Target, a DUF3828 domain-containing protein from Acidobacteriota (possibly one domain of it): MIKAGRASLCAIIALCFFTSLWSQESADDSLPKVALVADNVGPRQIEELTSKSVPRDYAYAWKTMAEALEGNRPNLLGAYFTGFAKDNLVQRIADQKRTGIHTRYVDQGHKLEAIFYSPAGDAMQLRDRARLEIQIMDGSSVIHREQVNLQYLVLMTPGADRWLVRDLETTPEVHP
Starting binder, an antibody Fv with heavy chain H: and light chain L: VH: QVQLVQSGGGLVKPGGSLRLSCAASGFTSDFLFMSWIRQAPGKGLEWVSDIYPIVSRAEYADFVKGRLTISRDNVKNSMYLHMNSLRVEDTAVYYCARSYSPESVWGQGTLVTVSA VL: EIVMTQSPGTLSLSPGETATLSCRASQMVKDNRLAWYQQRRGQAPRLLIYGASTRATDTPDRFRGSGSGTDFILTISRLEPEDFAVYYCQYIDKLILTFGQGTKLEIK

In silico complex, binder last:
């Protein structure tokens, strides 16, 4: 909170910061919410930029995947997916097309834990605990709706200007 | 190479139970549409049930509702058909299939015989 | 509920001839949800055609699917001995599969 002694400039800055924070929250209404925990990641220490870009790029990956699955548009996937993750999603979309369905995600948040970060900074393994409502659609009809809590093992690798999801596999929830 | 290997069939008396198994190999995705289809001796193909495993959605033909349950074990990459209250008319070869797959992936078939 | 009716029940032809197999839906259906399967004696079925006209992997180009709406055709040109089998059409709606009763293609 900015003090009154800097009120005219700080109030403008605070209003801009508040507006910026509010605008970021409003933009996040359409963008999946991703919270990154990197406390135990190694051997490479996570850089401040990486700690911001990984959850951002993962959120865009999920938005992109949701759009591709809802629209049966596999060409969208390359923006944030590569490797096995992309190939599996392309196959899933082909299967959807043949069966006459599409999938809508209502993303309710991701708890993303970084568990390995390579010494070269070129691979990060993460565990994602995702809360989702999944709707299976045939045309405009919702033929199935389900609230799910899914766990993913995620491999991300850097691309030219963003982190890419290279592997995304559903795993059983780990219990102590 | 993509394969579906089936097991678990056999001879059972009316009212009995069986669990049919279908193990997948050669693919790592568990988000694909999967089905059970049966064929009575000398008869055509008949849909039994399917599952869309991303949401555990299962559907059943009317003639089996309440008696059969389909499930999937993603760790074992396997699909199961749990069959209860079996009747003589359930006698058939049961196929598991990755439906609408361009690779045409069907299991080898498992014979279930329900006889007094 | 959609019913798929195949005709003829049995078709007797010689190798080298052209087979025409019919599948009729009880109401208008979406073409992209119509498939054809082949089942040779003692074997599991295999997918030949999906989306009414698209050949599956390894389906020879002598197999052709056509039709729309309620009437669908499988044409098999220059019949080979391995083509003498049972053929099923199949429709999917809301993830529910419906098979036709089959057409047996047999050697004359």
């Amino acid at each position: 909170m900015i003090k009154a002694g800097r009120a005219s400039l700080c109030a403008i800055i605070a209003l801009c910061f508040f507006t910026s924070l509010w605008s970021q929250e409003s933009a996040d209404d359409s963008l999946p919410k991703v919270a990154l925990v990197a406390d135990n990641v190694g051997p490479r220490q996570i850089e401040e930029l990486t700690s911001k870009s990984v959850p951002r790029d993962y959120a865009y990956a999920w938005k992109t995947m949701a759009e591709a699955l809802e629209g049966n548009r596999p060409n969208l996937l390359g923006a944030y997916f590569t490797g096995f993750a992309k190939d599996n999603l392309v196959q899933r979309i082909a299967d959807q097309k043949r069966t006459g369905i599409h999938t809508r995600y209502v993303d309710q948040g991701h708890k993303l834990e970084a568990i390995f970060y390579s010494p070269a900074g070129d691979a990060m393994q993460l565990r994602d605990r995702a809360r989702l409502e999944i709707q299976i659609m045939d045309g405009s009809s919702v033929i199935h709706r389900e609230q799910v809590n899914l766990q993913y093992l995620v491999l991300m690798t850097p691309g030219a200007d963003r982190w890419l999801v290279r592997d995304l596999e559903t795993t059983p929830e780990v219990h102590p | 190479q993509v394969q579906l290997v089936q097991s678990g069939g056999g001879l059972v008396k009316p009212g009995g139970s069986l669990r049919l198994s279908c193990a997948a190999s050669g693919f790592t995705s568990d988000f694909l549409f999967m089905s059970w289809i049966r064929q009575a001796p000398g008869k055509g193909l008949e849909w039994v049930s399917d599952i869309y495993p991303i949401v555990s959605r299962a559907e059943y033909a009317d003639f089996v509702k309440g008696r059969l349950t389909i499930s999937r074990d993603n760790v074992k990459n396997s699909m199961y058909l749990h069959m209860n209250s079996l009747r003589v008319e359930d006698t058939a070869v049961y196929y598991c299939a990755r439906s609408y797959s361009p690779e045409s992936v069907w299991g080898q078939g498992t014979l279930v015989t329900v006889s007094a | 509920e959609i019913v798929m009716t195949q005709s003829p029940g049995t078709l007797s032809l010689s190798p080298g001839e052209t087979a025409t197999l019919s599948c009729r839906a009880s109401q208008m259906v979406k073409d992209n949800r119509l498939a054809w399967y082949q089942q040779r004696r003692g074997q599991a079925p295999r997918l030949l055609i999906y989306g009414a006209s698209t050949r599956a992997t390894d389906t020879p180009d002598r197999f052709r699917g056509s039709g729309s709406g309620t009437d669908f055709i499988l044409t098999i040109s220059r019949l080979e001995p391995e083509d003498f089998a049972v053929y099923y059409c199949q429709y999917i709606d809301k993830l529910i599969l419906t098979f036709g009763q089959g057409t047996k293609l047999e050697i004359k």

Residues are numbered sequentially along each chain shown, not by an antibody numbering scheme. Binder residues carry the prefix H: or L:, and target residues carry none. Nothing here was tested at the bench: the structures and the effects on binding alike are a model's predictions.

The site joins a helix to the face of a neighboring sheet. The helix offers N88, Q91, R92, D95, R98 and T99, a mostly polar row with both positive and negative charges. The strands offer greasy patches at I134, I136, I143 and L150, the aromatic residues Y105 and Y152, and the acids D138 and E146. The loop residues G100 and I101 lie between them. In the starting model, CDR-H1 and CDR-H3 lie along the helix, CDR-H2 reaches across the strands, and the light chain covers the end of the helix and the nearby loop. H:I54 sits against R92 and I134, H:F33 against T99, and L:R33 forms a salt bridge with D138. Each round below makes one edit to the best design so far.

Round 1 makes the edit H:F33I in CDR-H1. The predicted outcome of H:F33I for engagement of the target is an improvement, and the edit is carried forward. H:F33 packs against T99, while H:I33 has no lasting contact of its own. The gains are nearby: H:F31 reaches N88, H:S101 hydrogen-bonds to D95, and the backbone of H:S99 hydrogen-bonds to R98. H:Y100 loses its packing on R98, and L:R33 its hydrogen bond to the backbone of G100. A likely reason is that the smaller side chain lets its neighbors settle closer to the polar helix.

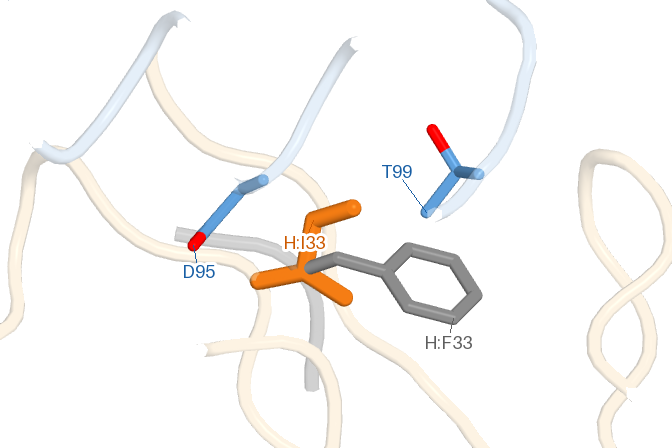
Close-up of H:F33I with target residues D95 and T99 in blue, the old side chain in gray and the new one in orange. Each close-up shows one of several predicted models, with close polar atoms joined by dashes; the text follows the consensus of the predictions, so the two can differ.

Round 2 makes the edit H:S101A in CDR-H3. In the H:S101A variant, the binder's hold on the target is predicted to be much weaker, so H:S101 stays. The serine hydrogen-bonds to D95 through its side chain and to R98 through its backbone; the alanine only grazes both residues. The backbone hydrogen bond from H:S99 to R98 goes too, although H:Y52 gains one to T103 and L:R33 regains its bond to the backbone of G100. Alanine has no hydroxyl to offer D95, which probably accounts for part of the loss.

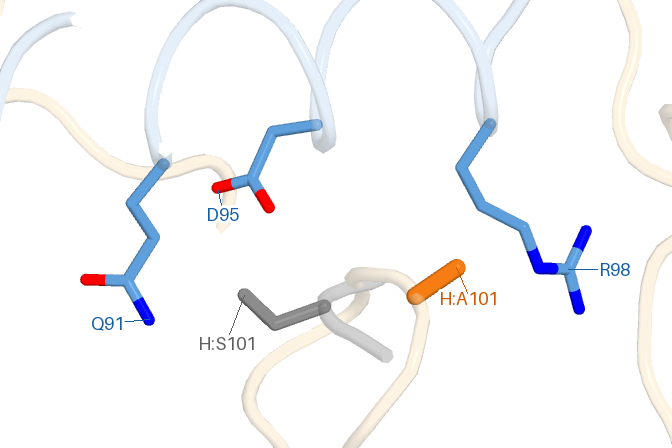
Close-up of H:S101A with target residues Q91, D95 and R98.

Round 3 makes the edit L:I92H in CDR-L3. Here's the takeaway for L:I92H: binding is predicted to deteriorate, and the isoleucine is kept. L:I92 packs on T99. The histidine keeps that packing and adds a hydrogen bond to the backbone of T99, so the local picture looks richer. Elsewhere, H:S101 loses its hydrogen bond to D95, L:Q90 loses one to R98, and L:R33 no longer packs on T99. The new polar contact may simply not repay those losses.

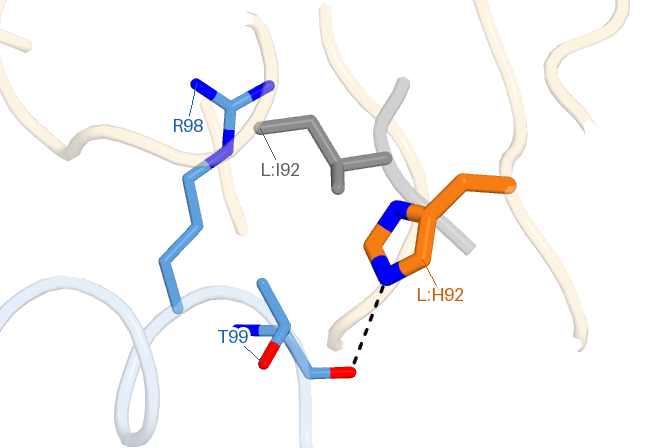
Close-up of L:I92H with target residues R98 and T99.

Round 4 makes the edit H:R57Y in CDR-H2. Relative to the best design so far, H:R57Y probably binds about the same, by the model's estimate, and it is not adopted. H:R57 hydrogen-bonds to the backbone of I143 and packs on H144. The tyrosine gives up that hydrogen bond but lies against I136, I143 and H144. An aromatic ring suits this greasier stretch of strand, so the exchange plausibly comes out even.

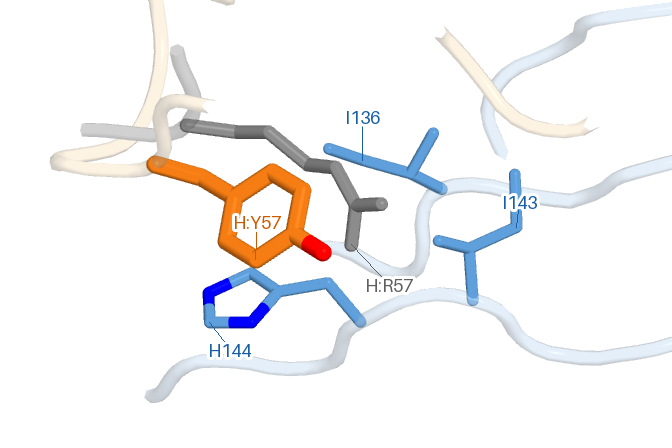
Close-up of H:R57Y with target residues I136, I143 and H144.

Round 5 makes the edit H:I54E in CDR-H2. The H:I54E variant's affinity for the target is estimated to be higher than that of the best design so far, and the edit is carried forward. H:I54 packs on R92. H:E54 instead forms a salt bridge with R92, hydrogen-bonds to Y105 and Y152, and still packs on Y105, I134 and L150. Nearby, H:D30 hydrogen-bonds to T170, and H:F31 moves from N88 to R92 and Y152. The natural inference is that a negative charge answers the arginine in a way a greasy side chain cannot.

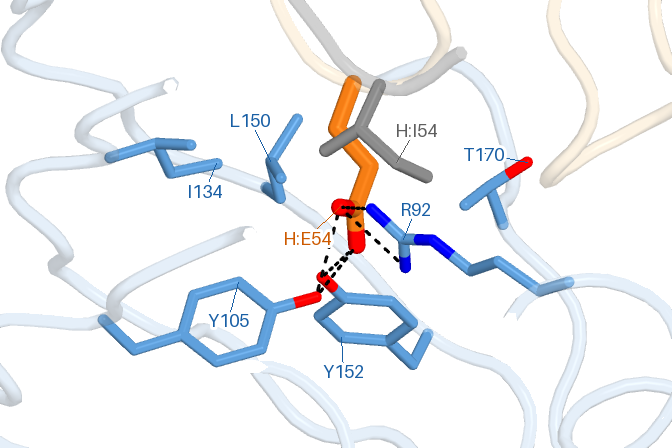
Close-up of H:I54E with target residues R92, Y105, I134, L150, Y152 and T170.

Round 6 returns to CDR-H1 with the edit H:I33L. Once H:I33L is made, the interaction with the target is predicted to be undermined, and H:I33 stays. The isoleucine only brushes I101, and the leucine has no lasting contact, so the direct change is small. The modelled pose shifts, however: H:D30 loses its hydrogen bond to T170, and H:F31 its packing on Y152 and T170. Leucine is just as greasy as isoleucine, so side-chain shape is the likelier issue.

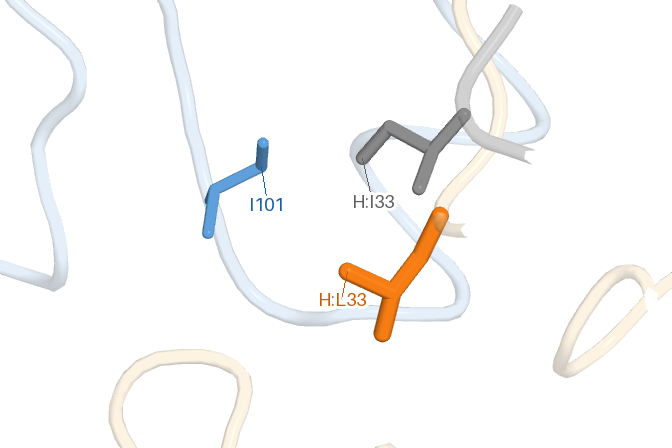
Close-up of H:I33L with target residue I101.

Round 7 makes the edit H:P53D in CDR-H2. The predicted outcome of H:P53D for engagement of the target is a loss, and the proline is kept. H:P53 lightly touches R92. An aspartate beside an arginine might look attractive on charge alone, yet H:D53 makes no steady contact in the model. Meanwhile H:D30 loses T170, and H:F31 loses R92 and Y152. New packing by H:P102 on D95 and R98 apparently does not make up for this.

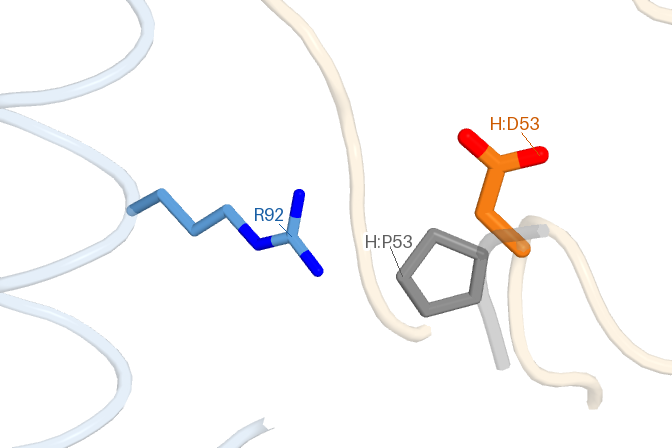
Close-up of H:P53D with target residue R92.

Round 8 makes the edit H:E54M, at the CDR-H2 position changed in round 5. In the H:E54M variant, the binder's hold on the target is predicted to be much weaker, and the glutamate stays. The salt bridge with R92 and the hydrogen bonds to Y105 and Y152 all disappear, leaving the methionine packed on L150 and T170. Methionine is long and greasy but uncharged, so it probably cannot satisfy the arginine.

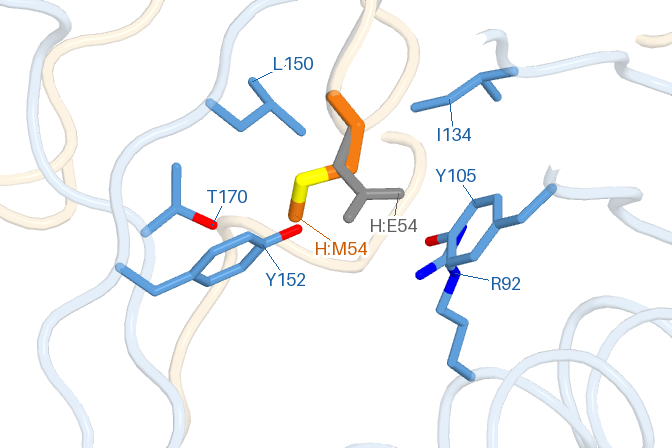
Close-up of H:E54M with target residues R92, Y105, I134, L150, Y152 and T170.

Round 9 makes the edit L:L95F in CDR-L3. Here's the takeaway for L:L95F: binding is predicted to hold roughly steady, and the leucine is retained. L:L95 packs on I101, whereas the phenylalanine packs on I136 and I143. L:K94 gains a salt bridge with D138, but H:Y52 lets go of I136 and L:Y50 of R98. Both side chains are greasy and find greasy partners, which fits the even result.

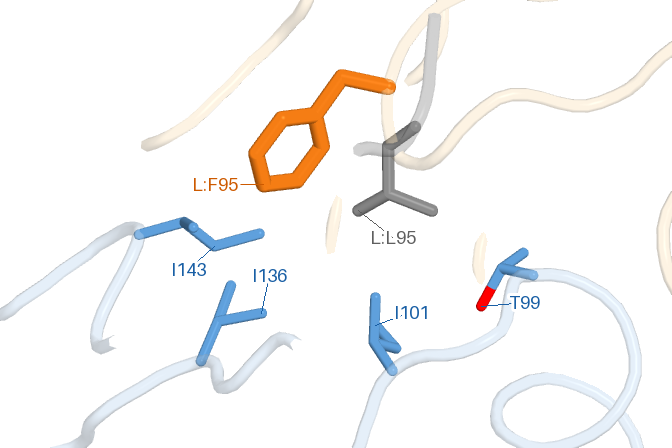
Close-up of L:L95F with target residues T99, I101, I136 and I143.

Round 10 makes the edit L:Y50Q, at a light-chain framework position. Relative to the best design so far, L:Y50Q probably binds about the same in the model's view, and it is not carried forward. L:Y50 packs on R98, while the glutamine only skims it. L:I92 picks up packing on that same arginine, which may offset the lost ring.

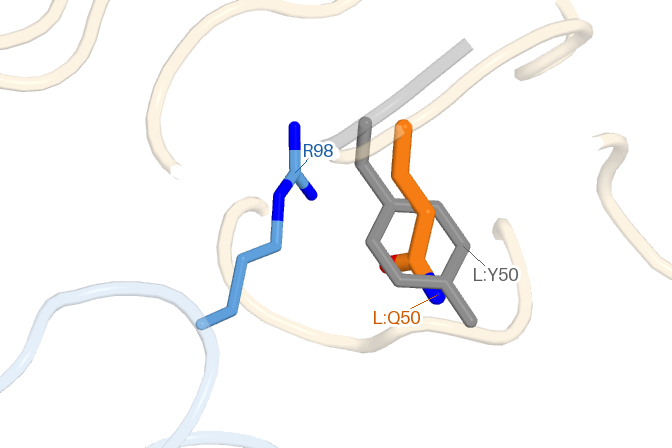
Close-up of L:Y50Q with target residue R98.

Round 11 makes the edit H:S56G in CDR-H2. The H:S56G variant's affinity for the target is estimated to be lower than that of the best design so far, so the serine stays. H:S56 hydrogen-bonds to E146 through both its backbone and its side chain. Glycine keeps the backbone bond but has no side chain to supply the other, and that missing bond is the likely cost.

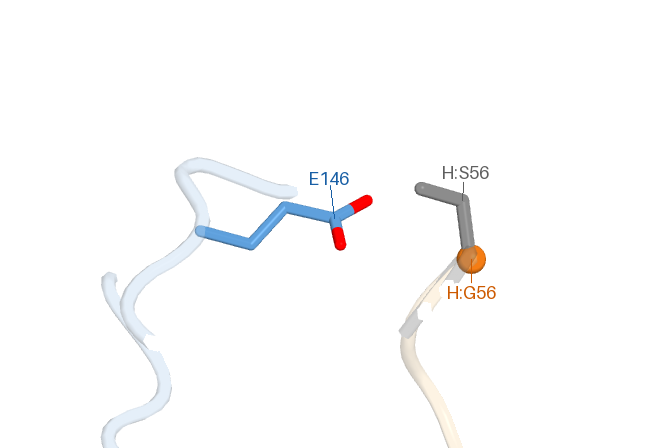
Close-up of H:S56G with target residue E146.

Round 12 makes the edit H:E54V in CDR-H2. Once H:E54V is made, the interaction with the target is predicted to be severely undermined, and H:E54 remains. The valine packs on I134 alone; the salt bridge with R92 and the hydrogen bonds to Y105 and Y152 are gone. H:D30 and H:F31 also lose their contacts with T170, and H:F31 leaves Y152. As with methionine, the missing charge is the simplest explanation.

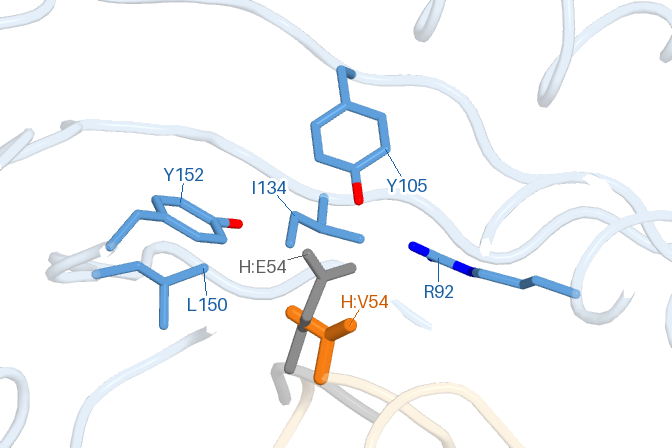
Close-up of H:E54V with target residues R92, Y105, I134, L150 and Y152.

Round 13 makes the edit H:L32S in CDR-H1. The predicted outcome of H:L32S for engagement of the target is essentially no change, and the leucine is kept. H:L32 packs on Q91 and R92, while the serine merely grazes D95. In compensation, H:S101 hydrogen-bonds to Q91 and H:E103 packs on it, though H:F31 loses T170. A small polar residue is plausibly at ease beside this polar stretch of helix.

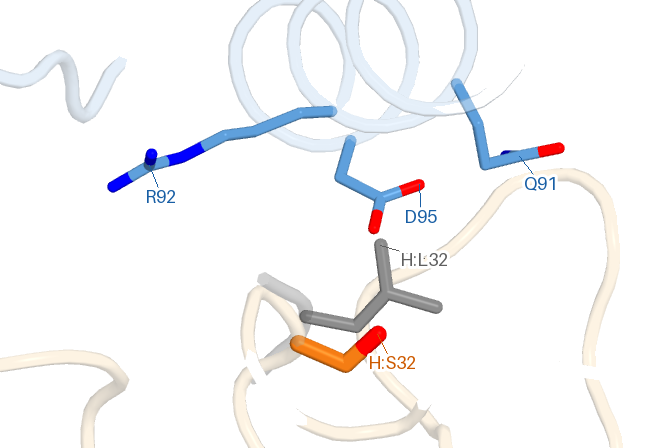
Close-up of H:L32S with target residues Q91, R92 and D95.

Round 14 makes the edit L:K94I in CDR-L3. In the L:K94I variant, the binder's hold on the target is predicted to be about unchanged, and the lysine stays. L:K94 only lightly touches D138, despite their opposite charges. The isoleucine packs on D138 more firmly, but L:I92 loses its packing on T99. With so little contact from the lysine to begin with, there is probably little to lose.

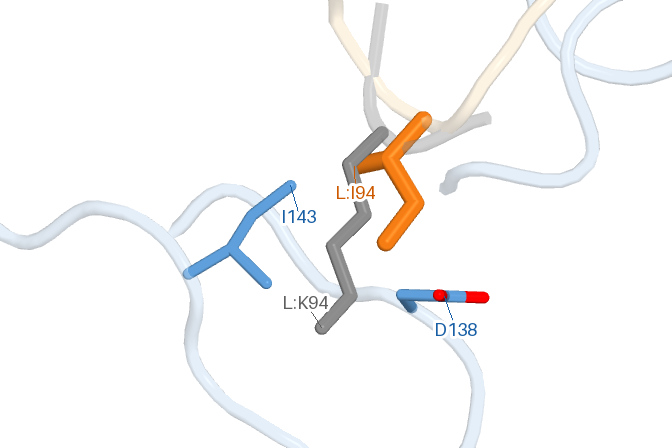
Close-up of L:K94I with target residues D138 and I143.

Round 15 makes the edit H:S101A in CDR-H3, the change first tried in round 2, this time in a design that carries H:E54. Here's the takeaway for H:S101A: binding is predicted to improve, and the edit is carried forward. In this design the serine keeps only its backbone hydrogen bond to R98, with none from its side chain to D95. The alanine again just grazes D95 and R98, but H:I33 now packs on D95 and hydrogen-bonds to it through its backbone, and H:Y100 packs on D95 as well. Contacts from H:Y52 to I136, H:P102 to A94 and L:R33 to the backbone of T99 are lost. The hydroxyl was no longer bonded to D95, so removing it probably costs less here than in round 2.

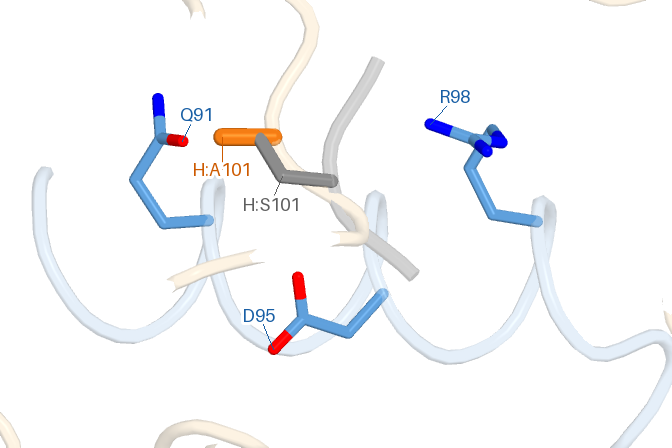
Close-up of H:S101A, in the design carrying H:E54, with target residues Q91, D95 and R98.

Round 16 makes the edit H:R98K at the start of CDR-H3. Relative to the best design so far, H:R98K probably binds worse, according to the model, and the arginine stays. H:R98 forms a salt bridge with D95 and a hydrogen bond to Q91, whereas the lysine only grazes Q91. Lysine keeps the positive charge, so charge alone does not seem to be enough; arginine's greater capacity for hydrogen bonding may matter.

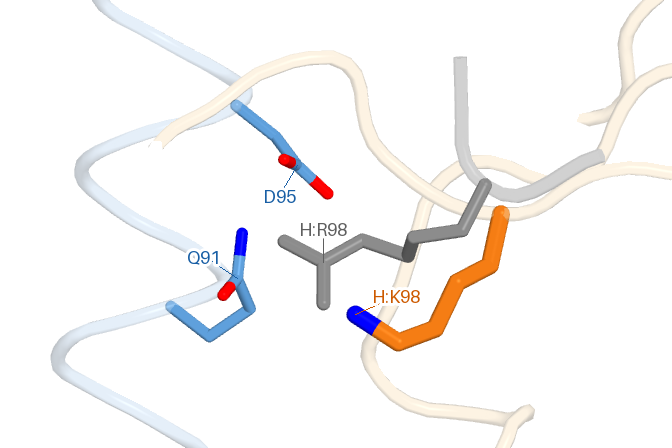
Close-up of H:R98K with target residues Q91 and D95.

Round 17 makes the edit H:L32D in CDR-H1. The H:L32D variant's affinity for the target is estimated to be far lower than that of the best design so far, and the leucine stays. H:L32 packs on Q91, but the aspartate finds no steady partner. H:R98 loses its salt bridge with D95, and H:I33 its backbone hydrogen bond to the same residue. A likely reason is that a second negative charge near D95 is unwelcome and may compete for H:R98.

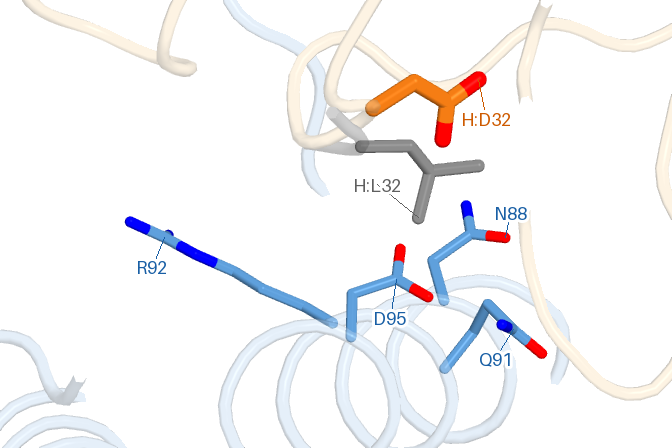
Close-up of H:L32D with target residues N88, Q91, R92 and D95.

The best design overall carries H:F33I, H:I54E and H:S101A, and is predicted to bind far better than the starting binder: VH: QVQLVQSGGGLVKPGGSLRLSCAASGFTSDFLIMSWIRQAPGKGLEWVSDIYPEVSRAEYADFVKGRLTISRDNVKNSMYLHMNSLRVEDTAVYYCARSYAPESVWGQGTLVTVSA VL: EIVMTQSPGTLSLSPGETATLSCRASQMVKDNRLAWYQQRRGQAPRLLIYGASTRATDTPDRFRGSGSGTDFILTISRLEPEDFAVYYCQYIDKLILTFGQGTKLEIK

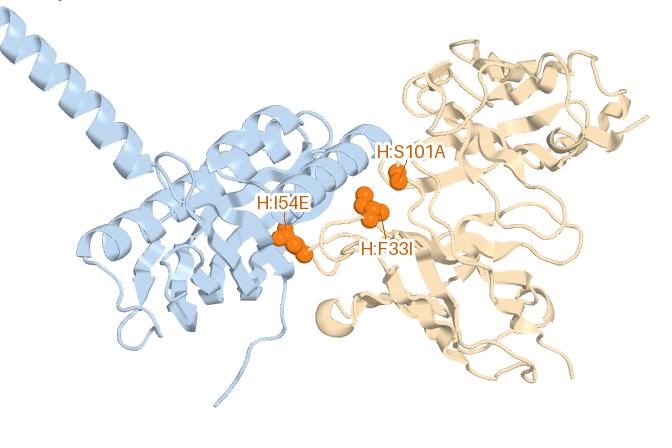
The whole final complex, with the target in pale blue, the binder in pale orange, and the side chains that differ from the start as orange spheres.

What the predictions favor at this target is a binder that answers the helix's charges and keeps greasy contacts over the strands. The clearest position is H:54, which wants an acid: glutamate pairs with R92 and reaches Y105 and Y152, while isoleucine, methionine and valine all fare worse. H:98 wants arginine, to engage D95 and Q91, and lysine is a poor substitute. H:56 wants a side chain that can hydrogen-bond to E146, as serine does and glycine cannot.

In CDR-H1, H:33 favors isoleucine over both phenylalanine and leucine, though its benefit shows mainly in neighboring contacts. H:32 accepts leucine or serine, but an acid there, close to D95, is best avoided. H:53 favors proline over aspartate, a reminder that placing a charge near its opposite does not guarantee a contact. H:101 depends on its surroundings: alanine is costly before H:E54 is present and favorable after it, so an edit that fails once can merit a second look when the design around it changes.

The light chain is more forgiving. L:50, L:94 and L:95 tolerate the changes tried, as does H:57 on the heavy chain, although L:92 favors isoleucine over histidine. The predictions therefore advise protecting the contacts with R92, D95 and E146 first, avoiding greasy side chains opposite R92 and added negative charge beside D95, and exploring more freely at the light-chain positions that tolerate change.